Researcher: What surface of the target does the binder cover?

Modeller: A stretch of strand and its neighbouring loops, mixing hydrophobic and charged side chains, on a domain of the dihydrolipoyllysine-residue acetyltransferase of bacterial pyruvate dehydrogenase. All structures and binding effects here are predicted, not measured.

Researcher: The target sequence is: MTKEITLPRLGETMEEGKISKWIIKEGDSFARGQIIAEIETDKTTVELPALEDGTLKKIVAPEGQDTKVGEVIALVE

The starting binder, with 76 residues, is: MSREEVIRFLRSLSDSDRRFLEMNALRVIRNGGEADAVLFWNFMQEIMRKYGYDVSDETAVQRFETMIEIFRELNQ

Here is the predicted structure of the unmutated complex.
Amino acid sequence: MTKEITLPRLGETMEEGKISKWIIKEGDSFARGQIIAEIETDKTTVELPALEDGTLKKIVAPEGQDTKVGEVIALVE
Amino acid sequence: MSREEVIRFLRSLSDSDRRFLEMNALRVIRNGGEADAVLFWNFMQEIMRKYGYDVSDETAVQRFETMIEIFRELNQ
């Protein structure tokens, strides 16, 4: 079942951020807690861990693209 | 939730859920950054909801602080 990962709010006033680096590639499997991306905020870069085991099906927000909080950044299953 | 209730909650978790919360709490403790704190808060809320808790925003900050303190003590 395909699920969406959205850009989380990572600061009190954050409305936008971007993926600075995708650690995994489309087709990669990942484990819960594994760092799958780095997110750049206005203050710092934050590692994003996976909430569940899964497989990265599609990168929706490529590296460097300004993305709003709550927008889909990846499709997983 | 009181500290005692938080400890009871943490003890009721599966090993996987508890380790996941602990890993993210340690990131908050080591880094002290707002982003890590918000990630932990979101994960805490999701896991609490999984176990049937009514997770209101009104008490979320207190629960967050209590959990971080507990995990800090366990890693001394």

Its second and third helices face the target. What happens to the binder with methionine in place of Val38, and alanine in place of both Trp41 and Glu46?

Modeller: That variant ranks better and becomes the incumbent, the best design so far. Val38, in the third helix, rests only on the target's Leu10, whereas the longer, flexible methionine lies along the loop from Arg9 to Glu12. Ala46 grazes target Leu51, and position 41 makes no lasting contact. Wider loop coverage may explain the gain, though the replacements come together.

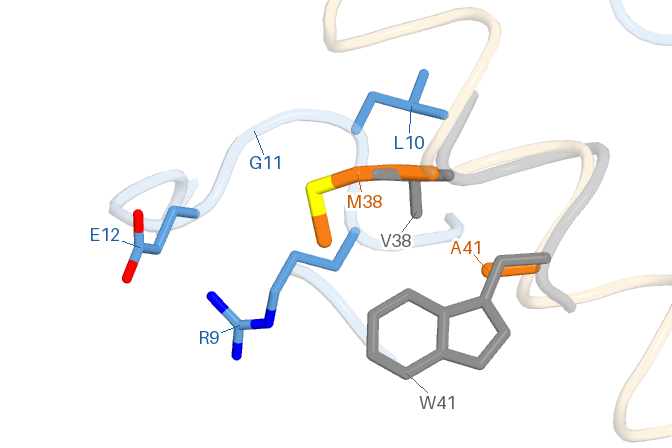
Methionine in place of Val38 and alanine in place of Trp41, with target Arg9 to Glu12; old side chains are gray, new ones orange and target residues blue. The close-ups each come from a single predicted structure, whose polar contacts are dashed; the text goes by what most predictions agree on, which may be fewer bonds.

Researcher: And arginine in place of Ala35, lysine in place of Asp36 and asparagine in place of Met38?

Modeller: They are expected to reduce affinity greatly. No reliable bound arrangement emerges. Ala35 sits against target Val46, where arginine may not fit, and polar asparagine may cover the loop poorly.

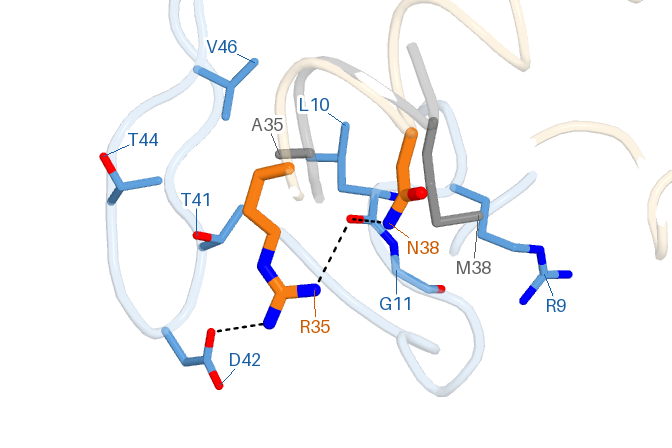
Arginine in place of Ala35 and asparagine in place of Met38, with target Arg9, Leu10, Gly11 and Val46.

Researcher: What about histidine in place of Asp36, alone?

Modeller: It is predicted to boost binding and is kept. Aspartate only skims target Val46, while histidine packs against it. A largely neutral ring probably suits that hydrophobic neighbour better than a carboxylate does.

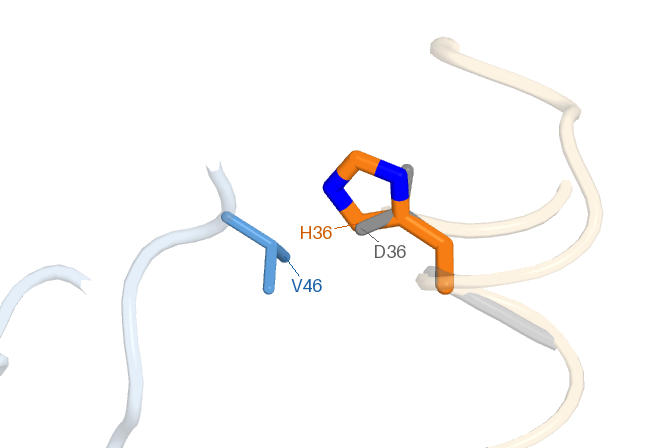
Histidine in place of Asp36, with target Val46.

Researcher: Glutamine in place of Asn24?

Modeller: It is predicted to be harmless, with no gain, so the incumbent stays. This second-helix position goes from brushing target Pro49 to resting on it, apparently too little to matter.

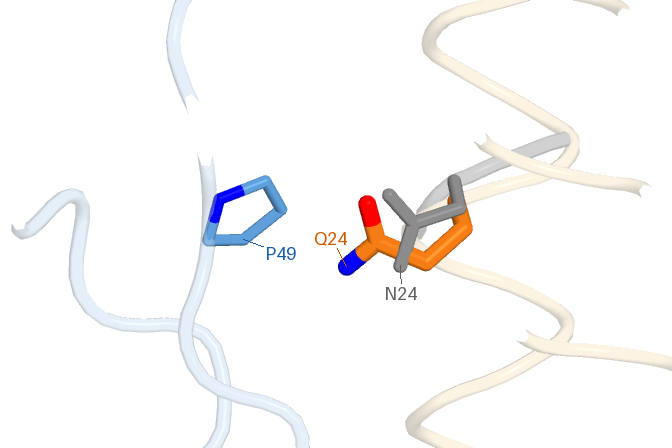
Glutamine in place of Asn24, with target Pro49.

Researcher: Glutamine in place of Arg27, leucine in place of Glu34 and valine in place of Met38?

Modeller: The variant ranks far worse. Its placement on the target becomes uncertain. In the incumbent, Arg27 hydrogen-bonds to the target's Glu47 backbone, while Glu34 bonds to its Glu12 backbone and pairs with its Lys43. Valine already occupies position 38 in the starting design, so the polar losses are the likelier cause.

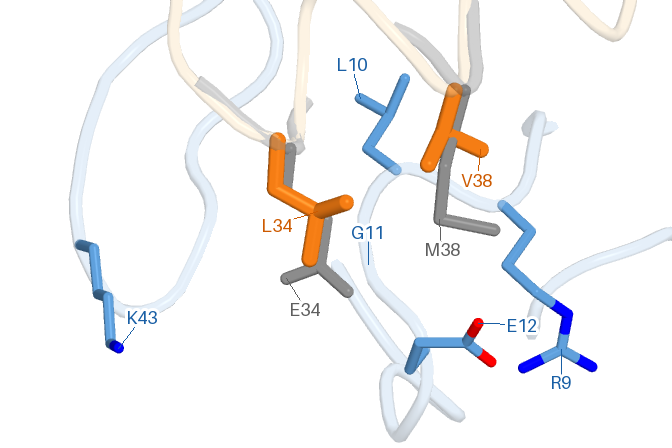
Valine in place of Met38 and leucine in place of Glu34, with target Arg9 to Glu12 and Lys43.

Researcher: How about glutamate in place of Asp17, isoleucine in place of Leu39 and valine in place of Ala46?

Modeller: Together they are expected to hurt. Ile39 adds packing on target Val46, and the binder's new valine meets target Leu51. But Asp17's salt bridge to target Arg32 goes, as does a backbone hydrogen bond between binder Ser16 and that arginine. Keeping the charge may not suffice when the side chain lengthens.

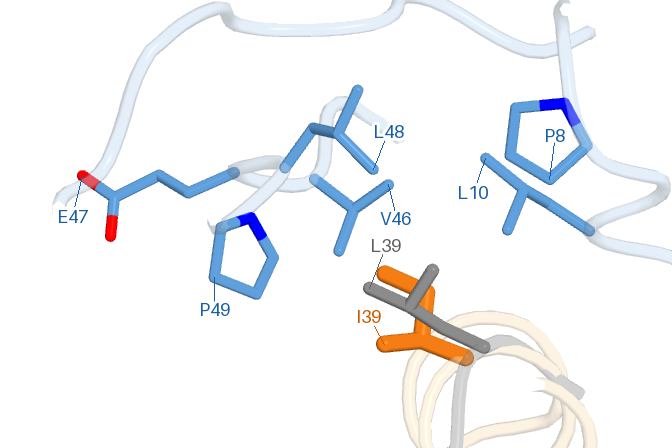
Isoleucine in place of Leu39, with target Pro8, Leu10 and Val46 to Pro49.

Researcher: Proline in place of Ser16, glycine in place of Asp17 and isoleucine in place of Arg27?

Modeller: These are predicted to be very harmful. No convincing complex forms. The side chains holding target Arg32 and Glu47 all disappear, and proline and glycine may also unsettle the second helix.

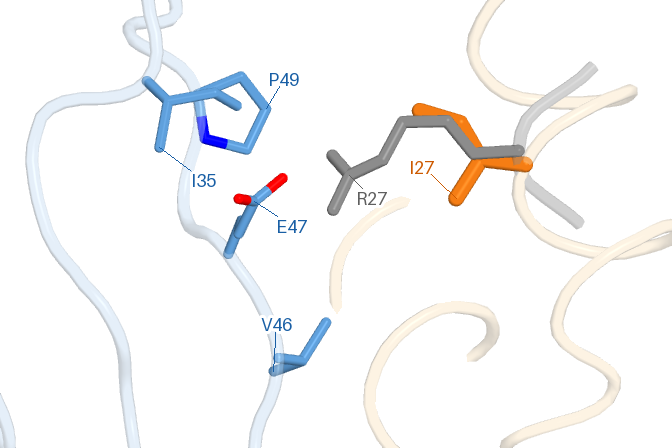
Isoleucine in place of Arg27, laid onto the incumbent's pose, with target Ile35, Val46, Glu47 and Pro49.

Researcher: Glutamate in place of Ile7, leucine in place of Met44 and isoleucine in place of Thr66?

Modeller: This set is expected to enhance affinity and carries forward. These positions, in the first, third and fourth helices, have no steady hold on the target before or after, so contacts do not explain the gain.

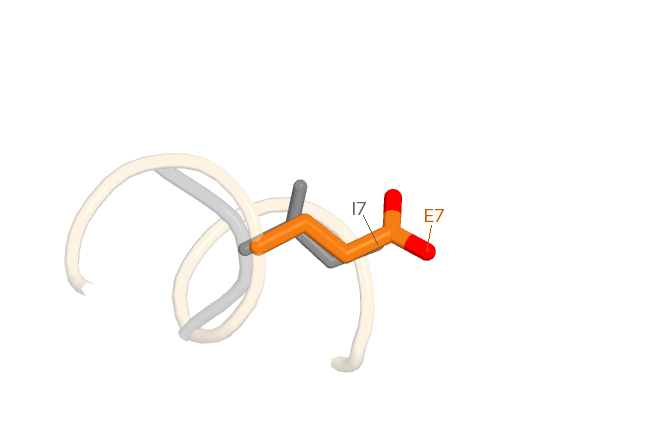
Glutamate in place of Ile7, with no target residue close enough to draw.

Researcher: Isoleucine in place of the binder's Leu10, serine in place of Asn42 and lysine in place of Gln62?

Modeller: That ranks worse. Position 42 loses a glancing contact with target Pro8, and the other two stay off the interface. So small a change leaves the cause unclear.

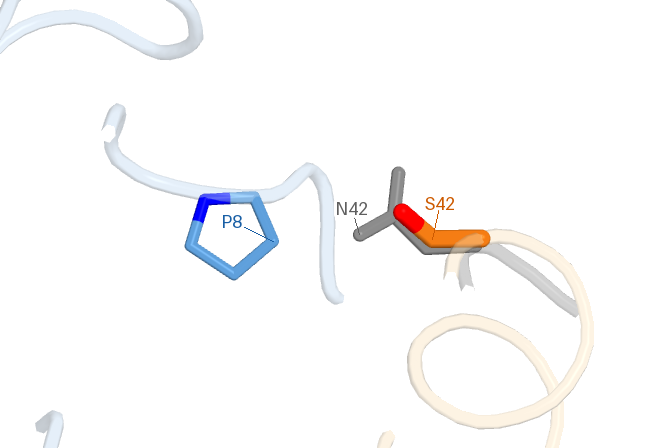
Serine in place of Asn42, with target Pro8.

Researcher: Tyrosine in place of Asn24, methionine in place of Arg27 and phenylalanine in place of Glu34?

Modeller: They are predicted to diminish binding sharply. Tyr24 rests on target Pro49 and Phe34 on the target's Leu10 to Glu12 loop. However, Arg27's salt bridge and hydrogen bond to target Glu47 vanish, along with Glu34's backbone bond and some neighbouring packing. Hydrophobic contact seems a poor exchange for those polar links.

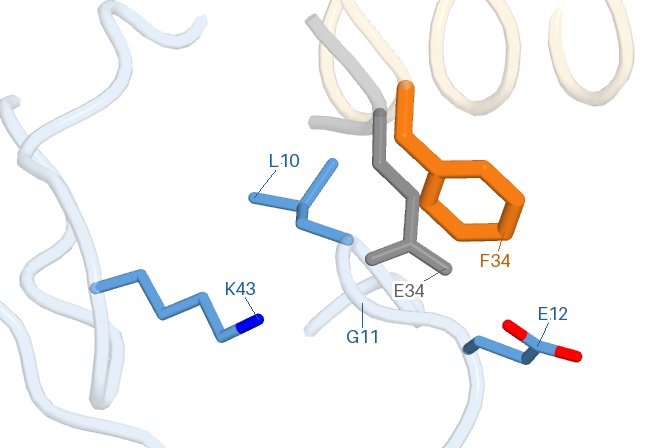
Phenylalanine in place of Glu34, with target Leu10 to Glu12 and Lys43.

Researcher: Lysine in place of Val61?

Modeller: It ranks about level, and the incumbent stands. Neither side chain at this fourth-helix position engages the target steadily.

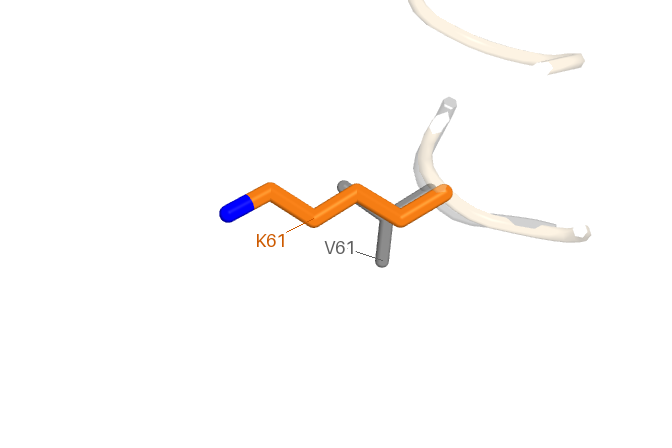
Lysine in place of Val61, with no target residue close enough to draw.

Researcher: Glutamine in place of Phe20, histidine in place of Met38 and tryptophan in place of Ile47?

Modeller: The combination is expected to hurt badly. The binder finds no dependable position. Phe20 normally spans target Arg32, Gly33, Ala50 and Leu51, Ile47 also meets that leucine, and Met38 covers the loop. Lost hydrophobic packing or crowding by tryptophan could be responsible.

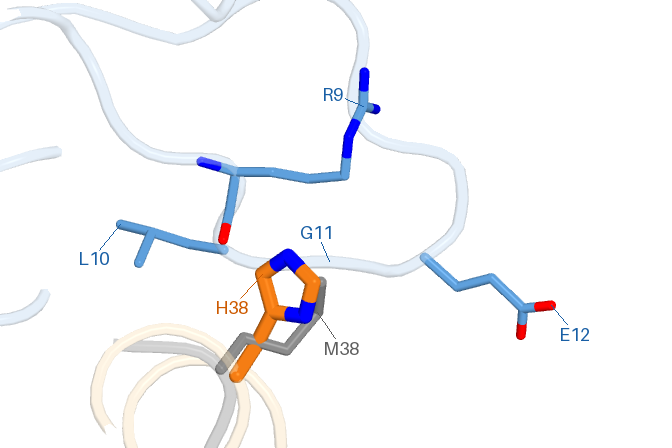
Histidine in place of Met38, laid onto the incumbent's pose, with target Arg9 to Glu12.

Researcher: Phenylalanine in place of Glu22, leucine in place of Met48 and alanine in place of Phe64?

Modeller: These are predicted to be helpful, giving a new incumbent. None of these positions contacts the target steadily, before or after. Elsewhere, binder Asn42 settles onto target Pro8, while Asp17 nears the like-charged target Glu52. Any benefit is presumably indirect, perhaps through how the helices pack.

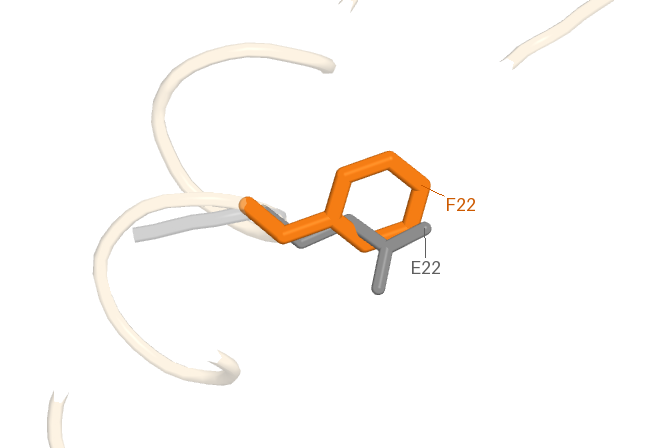
Phenylalanine in place of Glu22, with no target residue close enough to draw.

Researcher: Leucine in place of Phe20, alanine in place of Leu39 and lysine in place of Asn42?

Modeller: That variant ranks much worse. Leu20 only grazes target Arg32, Ala39 gives up Leu39's packing on target Pro8 and Leu10, and Lys42 merely brushes that proline. Binder Ser16 also loses its bonds to Arg32. The smaller side chains probably leave both hydrophobic patches underfilled.

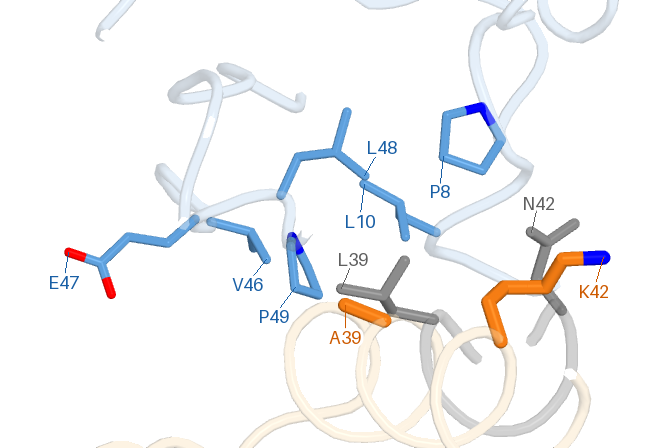
Alanine in place of Leu39 and lysine in place of Asn42, with target Pro8, Leu10 and Val46 to Pro49.

Researcher: Glutamine in place of Asn24, lysine in place of Asn31 and serine in place of Asn42?

Modeller: Predicted affinity is about unchanged, so they are not kept. Gln24 reaches target Pro49 and Lys31 gains a salt bridge to target Glu47, but Ser42 loosens from target Pro8 and His36 leaves target Val46. Gains and losses may cancel.

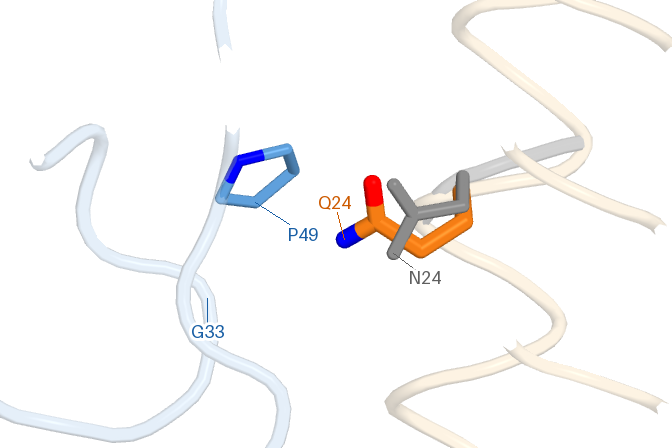
Glutamine in place of Asn24, with target Gly33 and Pro49.

Researcher: Alanine in place of Met23, phenylalanine in place of Arg27 and tyrosine in place of Phe43?

Modeller: They are expected to reduce affinity substantially. Tyr43 keeps the packing on target Pro49 and Leu51 and adds a hydrogen bond to that proline's backbone, while position 23 stays out of contact. Phe27 loses both links to target Glu47, the likeliest cause.

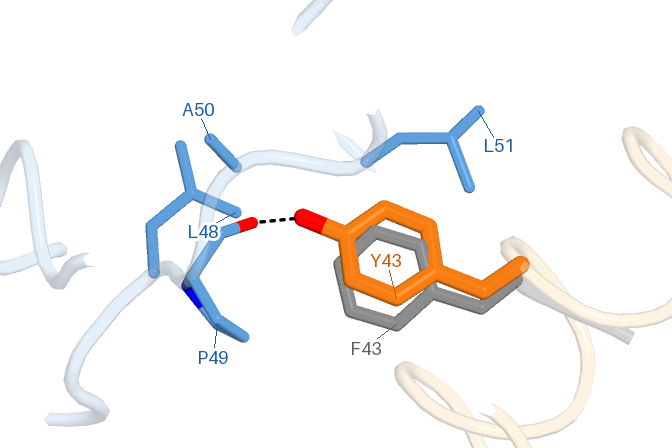
Tyrosine in place of Phe43, with target Leu48 to Leu51.

Researcher: Lysine in place of Val61, on the present incumbent?

Modeller: Again it ranks level and is set aside. This time lysine forms a salt bridge with target Glu12, but exposed charge pairs often add little, since water competes for them.

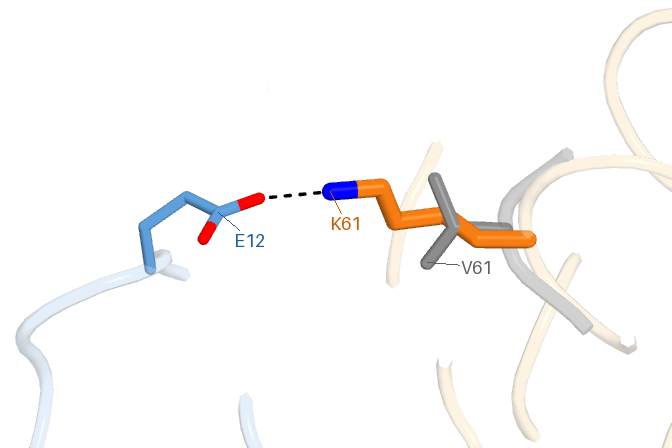
Lysine in place of Val61, with target Glu12.

Researcher: And glutamine in place of Asn24, alone, on this incumbent?

Modeller: It is expected neither to help nor to hurt. Closer packing on target Pro49 still gives no reason to keep it.

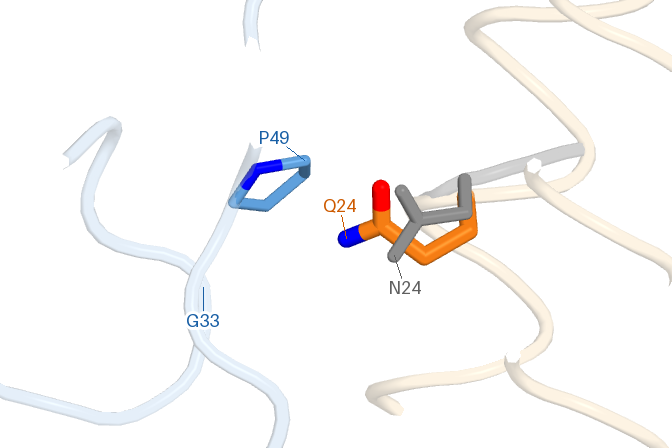
Glutamine in place of Asn24, with target Gly33 and Pro49.

Researcher: Lysine in place of Arg27, glutamine in place of Glu34 and tyrosine in place of Ala46?

Modeller: This is predicted to diminish binding. Lys27, though positive, loses both links to target Glu47. Gln34 keeps the bond to the target's Glu12 backbone but not the salt bridge to its Lys43. Tyr46 packs on target Leu51 and hydrogen-bonds to target Glu52, apparently without compensating, and binder Ile47 leaves that leucine.

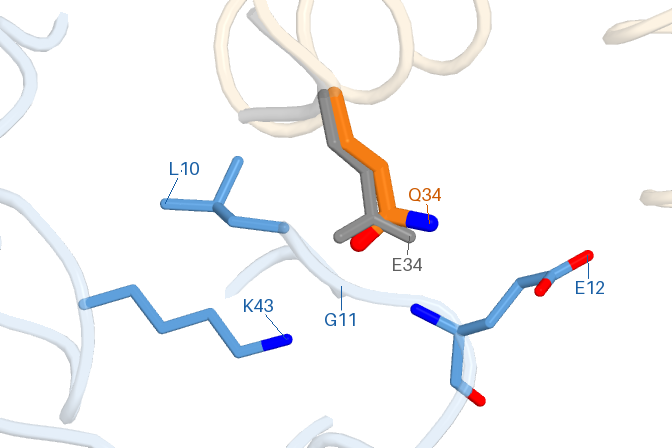
Glutamine in place of Glu34, with target Leu10 to Glu12 and Lys43.

Researcher: Which design comes out best?

Modeller: The incumbent that gained Phe22, Leu48 and Ala64. It also carries Glu7, His36, Met38, Ala41, Leu44, Ala46 and Ile66, ranks far better than the start, and has a confidently predicted interface.

Its sequence is: MSREEVERFLRSLSDSDRRFLFMNALRVIRNGGEAHAMLFANFLQAILRKYGYDVSDETAVQRAEIMIEIFRELNQ

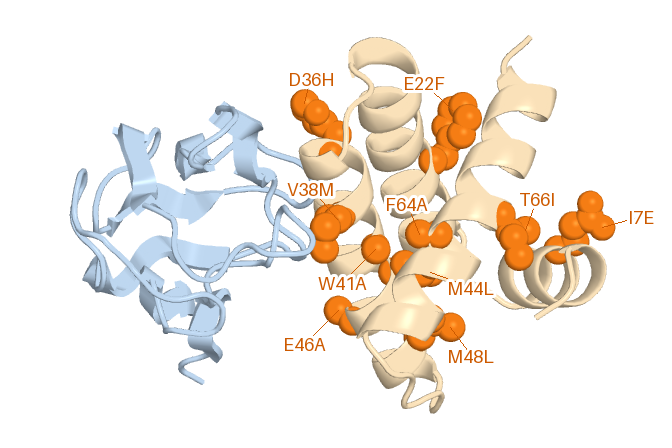
The final complex, with the target pale blue, the binder pale orange and side chains differing from the start as orange spheres.

Researcher: So what does this target want from a binder?

Modeller: The predictions favor hydrophobic packing flanked by specific polar links. Binder Phe20, Phe43 and Ile47 gather around target Leu51, Leu39 and Met38 cover the target's Pro8 to Glu12 loop, and His36 rests on target Val46. Around them, Ser16 and Asp17 hold target Arg32, Arg27 holds target Glu47, and Glu34 holds the target's Lys43 and Glu12 backbone.

They disfavor replacing Arg27, even with lysine, removing the acid at 34, shrinking Phe20 or Leu39, and probably bulk at 35. Those lessons come from grouped replacements, and only His36 shows a gain in isolation. Extra contacts at binder positions 24 and 61 bring no predicted benefit, whereas some replacements away from the interface do.